# Fitting an antibody to a KTSC domain

A surface that mixes exposed hydrocarbon with charges of both signs poses a chemical problem: a binder must cover the greasy parts without burying a charge that has no partner. The site studied here, on a KTSC domain-containing protein from Methyloligella, was such a surface, and the binder was an antibody Fv. All structures and outcomes below were computed, and none was tested experimentally.

Target: MPYVNSGSIVYVEHDAKRSTMEITFRDVGTFTFHGVSEEVYLAFLDAPSQGRFYSDHIRQNYPSTFAGSVIEPMRSVPVFAS

Starting Fv: VH: EVQLQESGPGLVKPSETLSLTCTVSGFSVRRNLISWVRQPPGKGLEWLGVMRILGIADYNSVFKSRLTISKDNSKNQVSLKLSSVTAADTAVYYCARKRAIYGPLDYWGQGTLVTVSS VL: DIVLTQSPDSLAVSLGERATINCRASESVIGDDGIALHWFQQKPGQPPKLLIYRASDRASGIPDRFSGSGSRTDFTLTISSLQAEDVAVYYCHQFLKIPATFGGGTKVEIK

Numbering runs sequentially along each chain. Binder residues carry the label VH or VL, and unlabelled residues are the target's. Each variant was made from, and compared with, the parent sequence, meaning the best design up to that point.

## 1. VH Y102→R / VH D106→I / VL R54→T / VL A59→L

VH Y102 grazed P48, while VL R54 hydrogen-bonded to the I9 backbone but sat near the like-charged R26. VH D106 and VL A59 had no steady contacts. For binding, these substitutions were predicted to be beneficial, and the variant became the parent sequence.

VH R102 packed against P48 and made hydrogen bonds with P48 and Q50. VH I106 and VL L59 both met P78, and the unchanged VH R99 gained a hydrogen bond to Y41. VL T54 only brushed R26. Relieved repulsion and added nonpolar contact may both have helped.

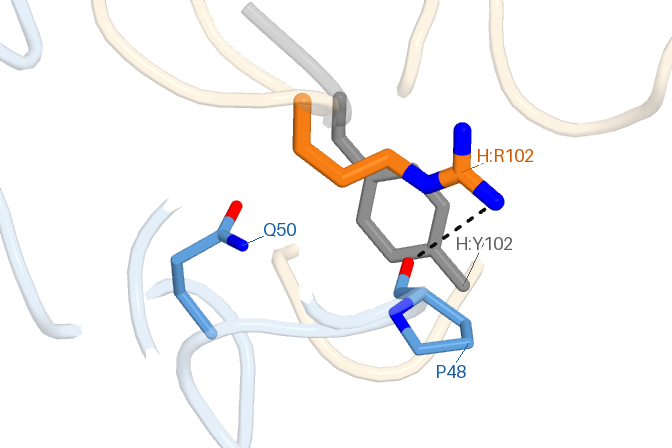
VH Y102→R near P48 and Q50, with the old binder laid onto the new pose, the old side chain gray, the new one orange and target residues blue. Here and below, any dashes link polar atoms that lie close in one sampled model; a bond that most other predictions lack is treated as absent in the text.

## 2. VH L33→V / VH A100→V / VH Y107→H

VH L33 lightly touched L45 and D46, VH A100 in CDR-H3 packed against L45, Q50 and F80, and VH Y107 had no steady contact. The predicted effect on binding was favorable, and this variant became the parent sequence.

Of the new residues, only VH V100 held contacts, with L45 and Q50. Nearby, VH R31 regained packing on Y41, VH R52 formed a salt bridge with D46, and VH R99 reached V79. Valine may have fitted better beside L45, but no substitution could be credited alone.

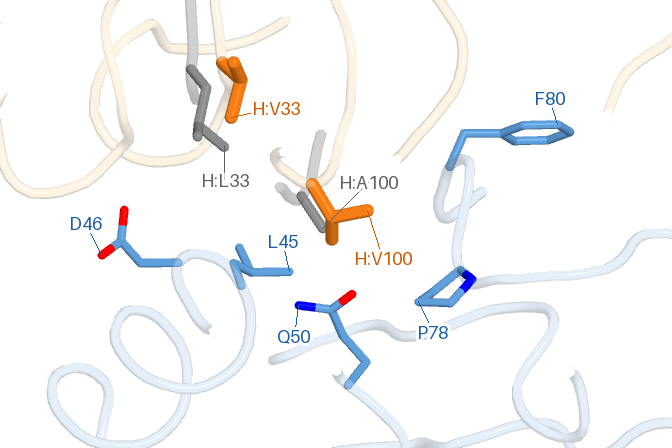
VH A100→V and VH L33→V with L45, D46, Q50, P78 and F80.

## 3. VH R31→L / VH P104→A / VL D32→S / VL D33→A

VH R31 paired with E38 and lay against Y41 and L42, and VH P104 grazed V79. In CDR-L1, VL D32 bound S6 and the target's R52, while VL D33 hydrogen-bonded to S49 and the backbone of Q50 and G51. The variant sharply reduced predicted binding.

No reliable pose emerged. Losing two salt bridges and a hydrogen-bond network together was a plausible cause.

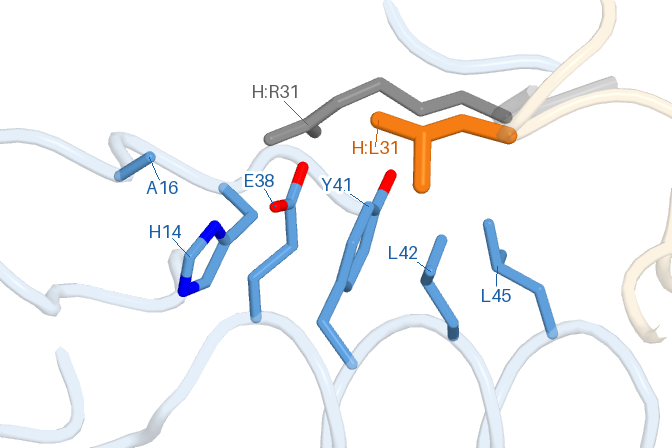
VH R31→L near E38, Y41 and L42, with the variant laid onto the earlier pose.

## 4. VH R52→V / VH I101→R / VL G34→D / VL D57→F

VH R52 and VL D57 formed salt bridges with D46 and R26, respectively. VH I101 brushed L45 and A47, and the VL G34 backbone bonded to S6. This binder was predicted to engage less tightly than the parent sequence.

VH V52 and VL F57 packed against the former charge partners. VL D34 took over the bridge to R26, and VH R101 made a backbone bond with L45. These gains apparently failed to replace the original pairs.

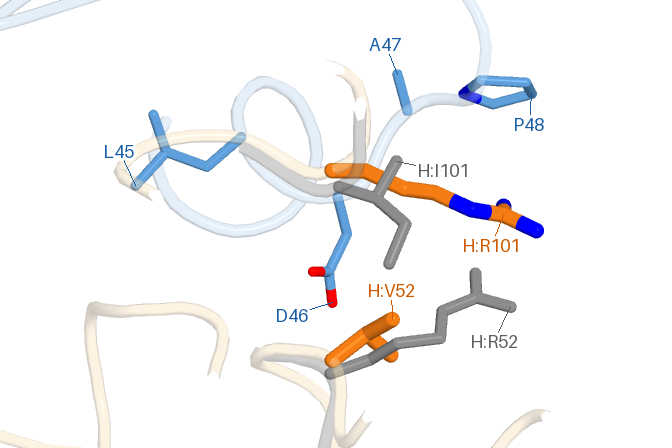
VH I101→R and VH R52→V with L45, D46, A47 and P48.

## 5. VH R30→P / VH R52→I / VH R99→H / VL D57→N

VH R30, VH R52 and VL D57 paired with E38, D46 and R26, respectively, while VH R99 held Y41 and V79. With these substitutions, binding would probably be severely compromised.

The complex could not be modelled confidently, perhaps because none of the replacements could sustain the salt bridges.

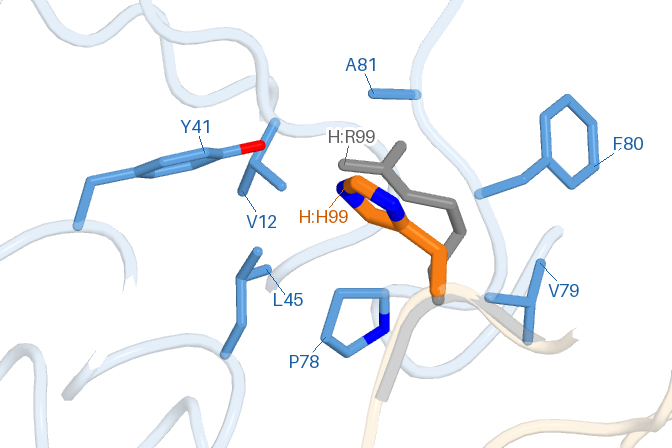
VH R99→H near Y41 and V79, with the variant laid onto the earlier pose.

## 6. VH R99→M / VH I101→A / VL D33→A / VL Y53→M

VH R99 held Y41 and V79, VH I101 brushed L45 and A47, and VL D33 gripped the S49–G51 stretch. The framework residue VL Y53 had no steady contact. For predicted binding, the combination was very harmful.

The pose shifted, leaving VH M99 against R75 and the VL A33 backbone bonded to S82. Neither side chain could supply its predecessor's hydrogen bonds, which probably outweighed the contacts VH A101 made with L45 and D46.

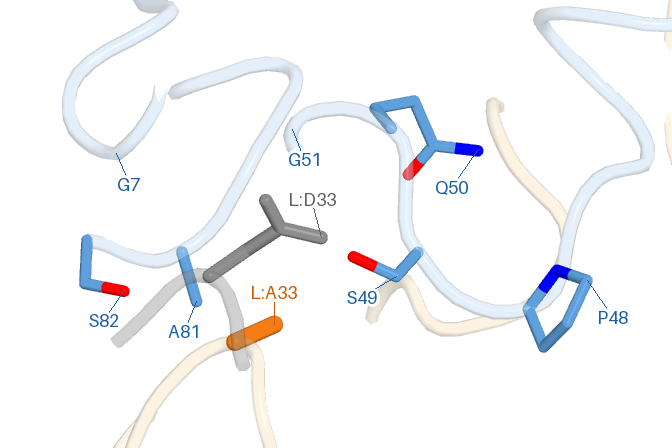
VL D33→A with S49, Q50, G51 and S82.

## 7. VH L54→M / VH R99→Y / VL Y53→A

VH L54 rested on D46, VH R99 contacted Y41 and V79, and VL Y53 lacked a steady partner. The computed effect on binding was strongly detrimental.

VH M54 added contact with L42, but the binder moved, VH Y99 only grazed L45, and VH R52 lost its bridge to D46. A rigid ring may have been a poor stand-in for arginine's flexible reach.

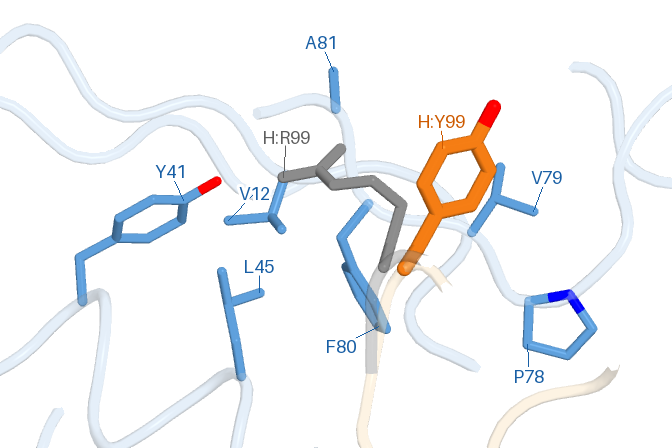
VH R99→Y with Y41, L45 and V79.

## 8. VH R31→K / VH I53→M / VH V100→F / VL T54→H

VH R31 covered E38, Y41 and L42, VH I53 packed on L42 and L45, and VH V100 on L45 and Q50. VL T54 had no steady contact. The variant greatly reduced predicted binding.

In a displaced pose, VH K31 kept the salt bridge but lost the packing, and VH M53 let go of L42. VH F100 reached V12, yet its bulk may have helped push the binder off the helix.

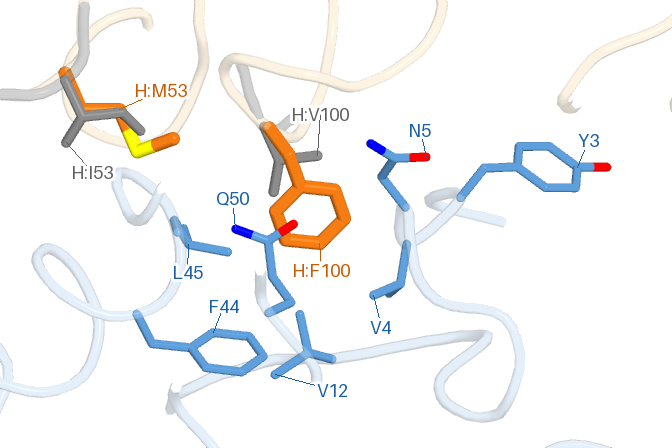
VH V100→F and VH I53→M with V12, L45 and Q50.

## 9. VH R102→F / VH P104→Y / VL G34→L

VH R102 and VH P104 only grazed P48 and V79, respectively, and the VL G34 backbone bonded to S6. This binder was expected to engage far less tightly than the parent sequence.

The pose changed: VH F102 settled on V10, and VH R99 left Y41 and V79. Proline and glycine strongly influence backbone shape, so replacing them may have rearranged the loops despite their sparse contacts.

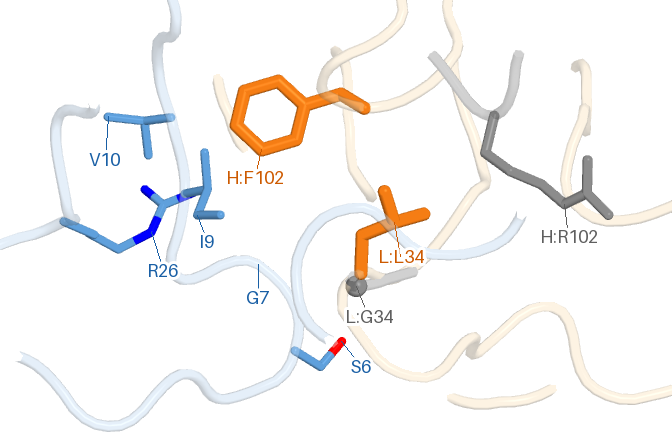
VH R102→F and VL G34→L near S6, G7 and V10, with the old binder laid onto the new pose.

## 10. VH R31→F / VL D33→Q / VL Y53→W

VH R31 combined packing with a bridge to E38, VL D33 bonded to S49–G51, and VL Y53 had no steady partner. With these changes, binding would probably be compromised.

VH F31 spread over E38, Y41, L42 and L45, and VL W53 packed on V10, P78 and F80. VL Q33 kept a bond to Q50 and reached G7 and S82, but lost the bonds to S49 and G51. Broader contact apparently did not repay the lost polar interactions.

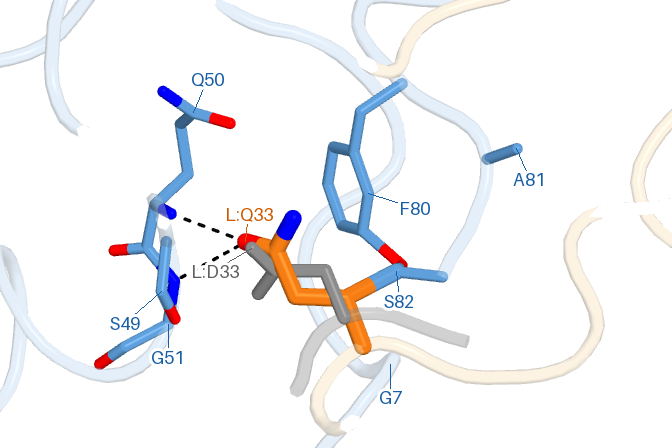
VL D33→Q with G7, S49, Q50, G51 and S82.

## 11. VH I53→Y / VL D32→E / VL D33→Y / VL L59→V

VH I53 packed on L42 and L45, VL D32 bound S6 and the target's R52, and VL D33 held S49–G51. VL L59 no longer had a steady contact. The substitutions were predicted to be very harmful to binding.

VH Y53 still covered both leucines, but the binder shifted, and VL E32 and VL Y33 made only glancing contacts. Glutamate kept the charge yet lost the bridge, suggesting that geometry mattered too.

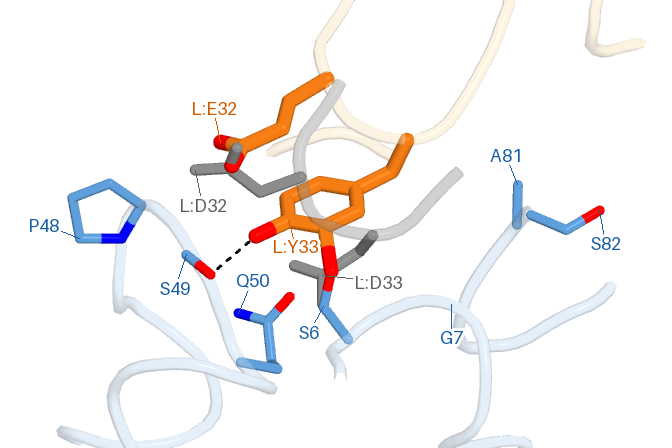
VL D33→Y and VL D32→E with S6, P48, S49 and Q50.

## 12. VH R52→P / VH V100→I / VH I106→M / VL S60→N

VH R52 paired with D46, and VH V100 packed on L45 and Q50. VL S60 grazed R75, and VH I106 had no steady contact by then. The modelled effect on binding was detrimental.

VH I100 added F80, but VH P52 scarcely reached D46. New backbone bonds from VH I53 and VH L54 to D46 seemingly could not replace the charge pair.

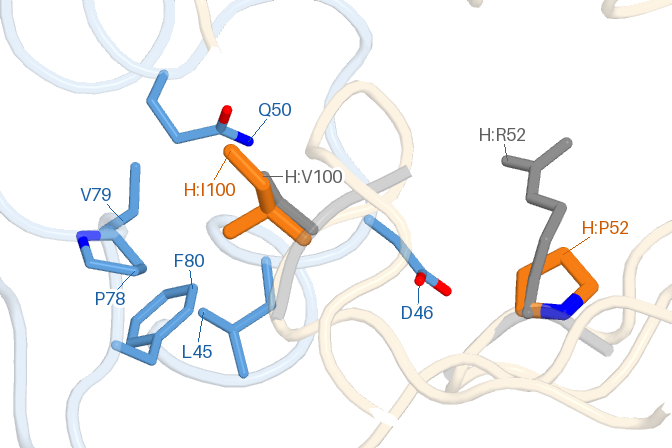
VH V100→I and VH R52→P with L45, D46, Q50 and F80.

## 13. VH R99→P / VL G31→P / VL D33→V

VH R99 held Y41 and V79, VL G31 brushed S6, and VL D33 bonded to S49–G51. The variant reduced predicted binding drastically.

No dependable pose was found. Both hydrogen-bonding side chains were gone, and the prolines may also have distorted their loops.

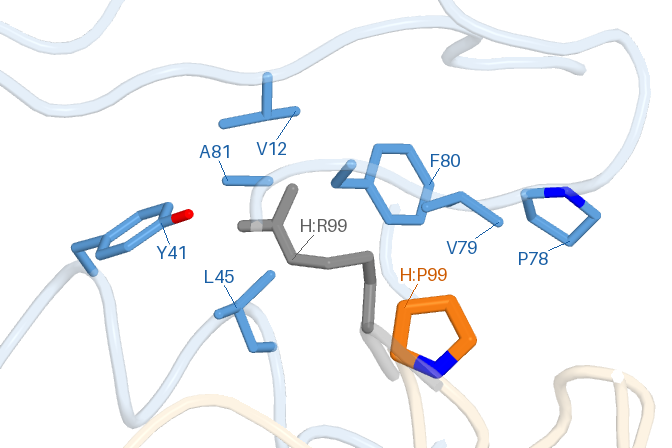
VH R99→P with Y41, L45 and V79.

## 14. VH R52→S / VH L54→R / VL D57→I

VH R52 and VH L54 both contacted D46, and VL D57 paired with R26. This binder was predicted to engage much less tightly than the parent sequence.

VH R54 took over the bridge to D46, but the pose moved and VL I57 merely packed against R26. Leaving that arginine without its acidic partner may have contributed.

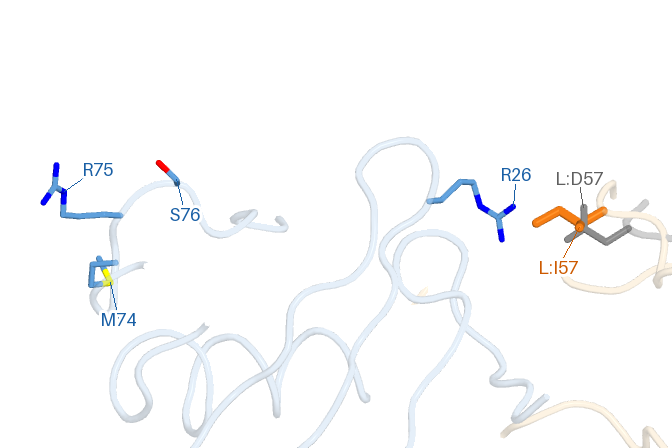
VL D57→I with R26 and R75.

## 15. VH R31→K / VH P104→L / VL D57→R

VH R31 covered E38, Y41 and L42, VH P104 grazed V79, and VL D57 paired with R26. With these substitutions, binding would probably be badly compromised.

VH K31 again kept only the salt bridge, and VL R57 placed a positive charge beside R26. The binder shifted and VH R99 lost Y41 and V79, plausibly through repulsion and an altered CDR-H3 shape.

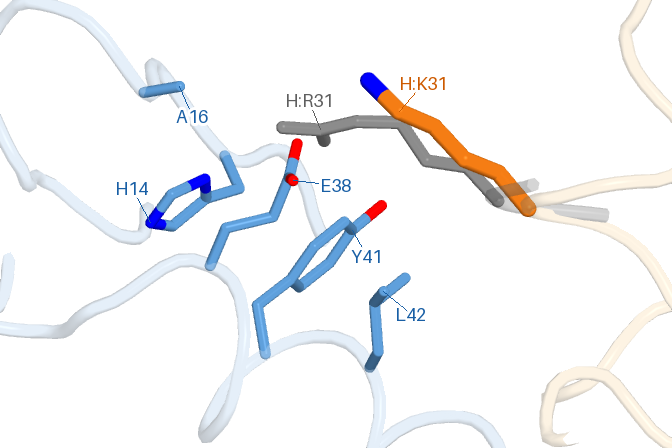
VH R31→K with E38, Y41 and L42.

## What the target wants

The best design was variant 2, which carried VH L33→V / VH A100→V / VH Y102→R / VH D106→I / VH Y107→H / VL R54→T / VL A59→L. It was predicted to bind far better than the starting Fv, with a moderately confident interface.

Final Fv: VH: EVQLQESGPGLVKPSETLSLTCTVSGFSVRRNVISWVRQPPGKGLEWLGVMRILGIADYNSVFKSRLTISKDNSKNQVSLKLSSVTAADTAVYYCARKRVIRGPLIHWGQGTLVTVSS VL: DIVLTQSPDSLAVSLGERATINCRASESVIGDDGIALHWFQQKPGQPPKLLIYTASDRLSGIPDRFSGSGSRTDFTLTISSLQAEDVAVYYCHQFLKIPATFGGGTKVEIK

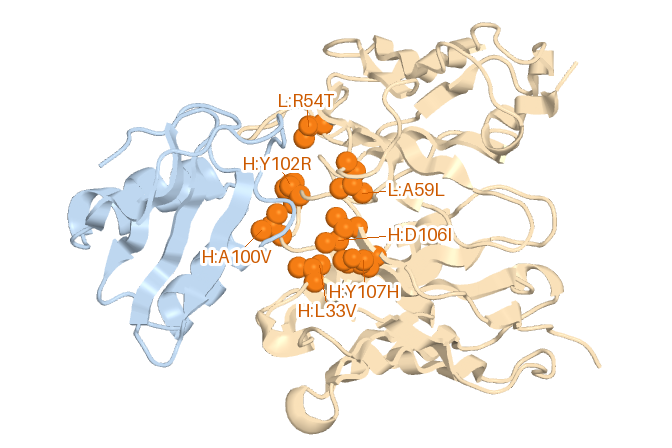
The final complex, with the target pale blue, the binder pale orange and side chains that differ from the start shown as orange spheres.

Because substitutions always came in groups, preferences at single positions remain inferences. The predictions favored arginines at VH 30 and VH 31 facing E38, at VH 52 facing D46, and at VH 99 reaching Y41 and V79. They favored aspartates at VL 32 for the target's R52, at VL 33 for S49–G51, and at VL 57 for R26. Aliphatic side chains suited the helix: VH I53 on L42 and L45, VH V100 on L45, and VH L54 on D46.

The predictions disfavored trading these polar partners for extra packing, placing positive charge near R26, and replacing VH P104 or VL G34. Even lysine at VH 31 and glutamate at VL 32 appeared only in variants with much weaker predicted binding, so a side chain's shape and reach probably need preserving along with its charge.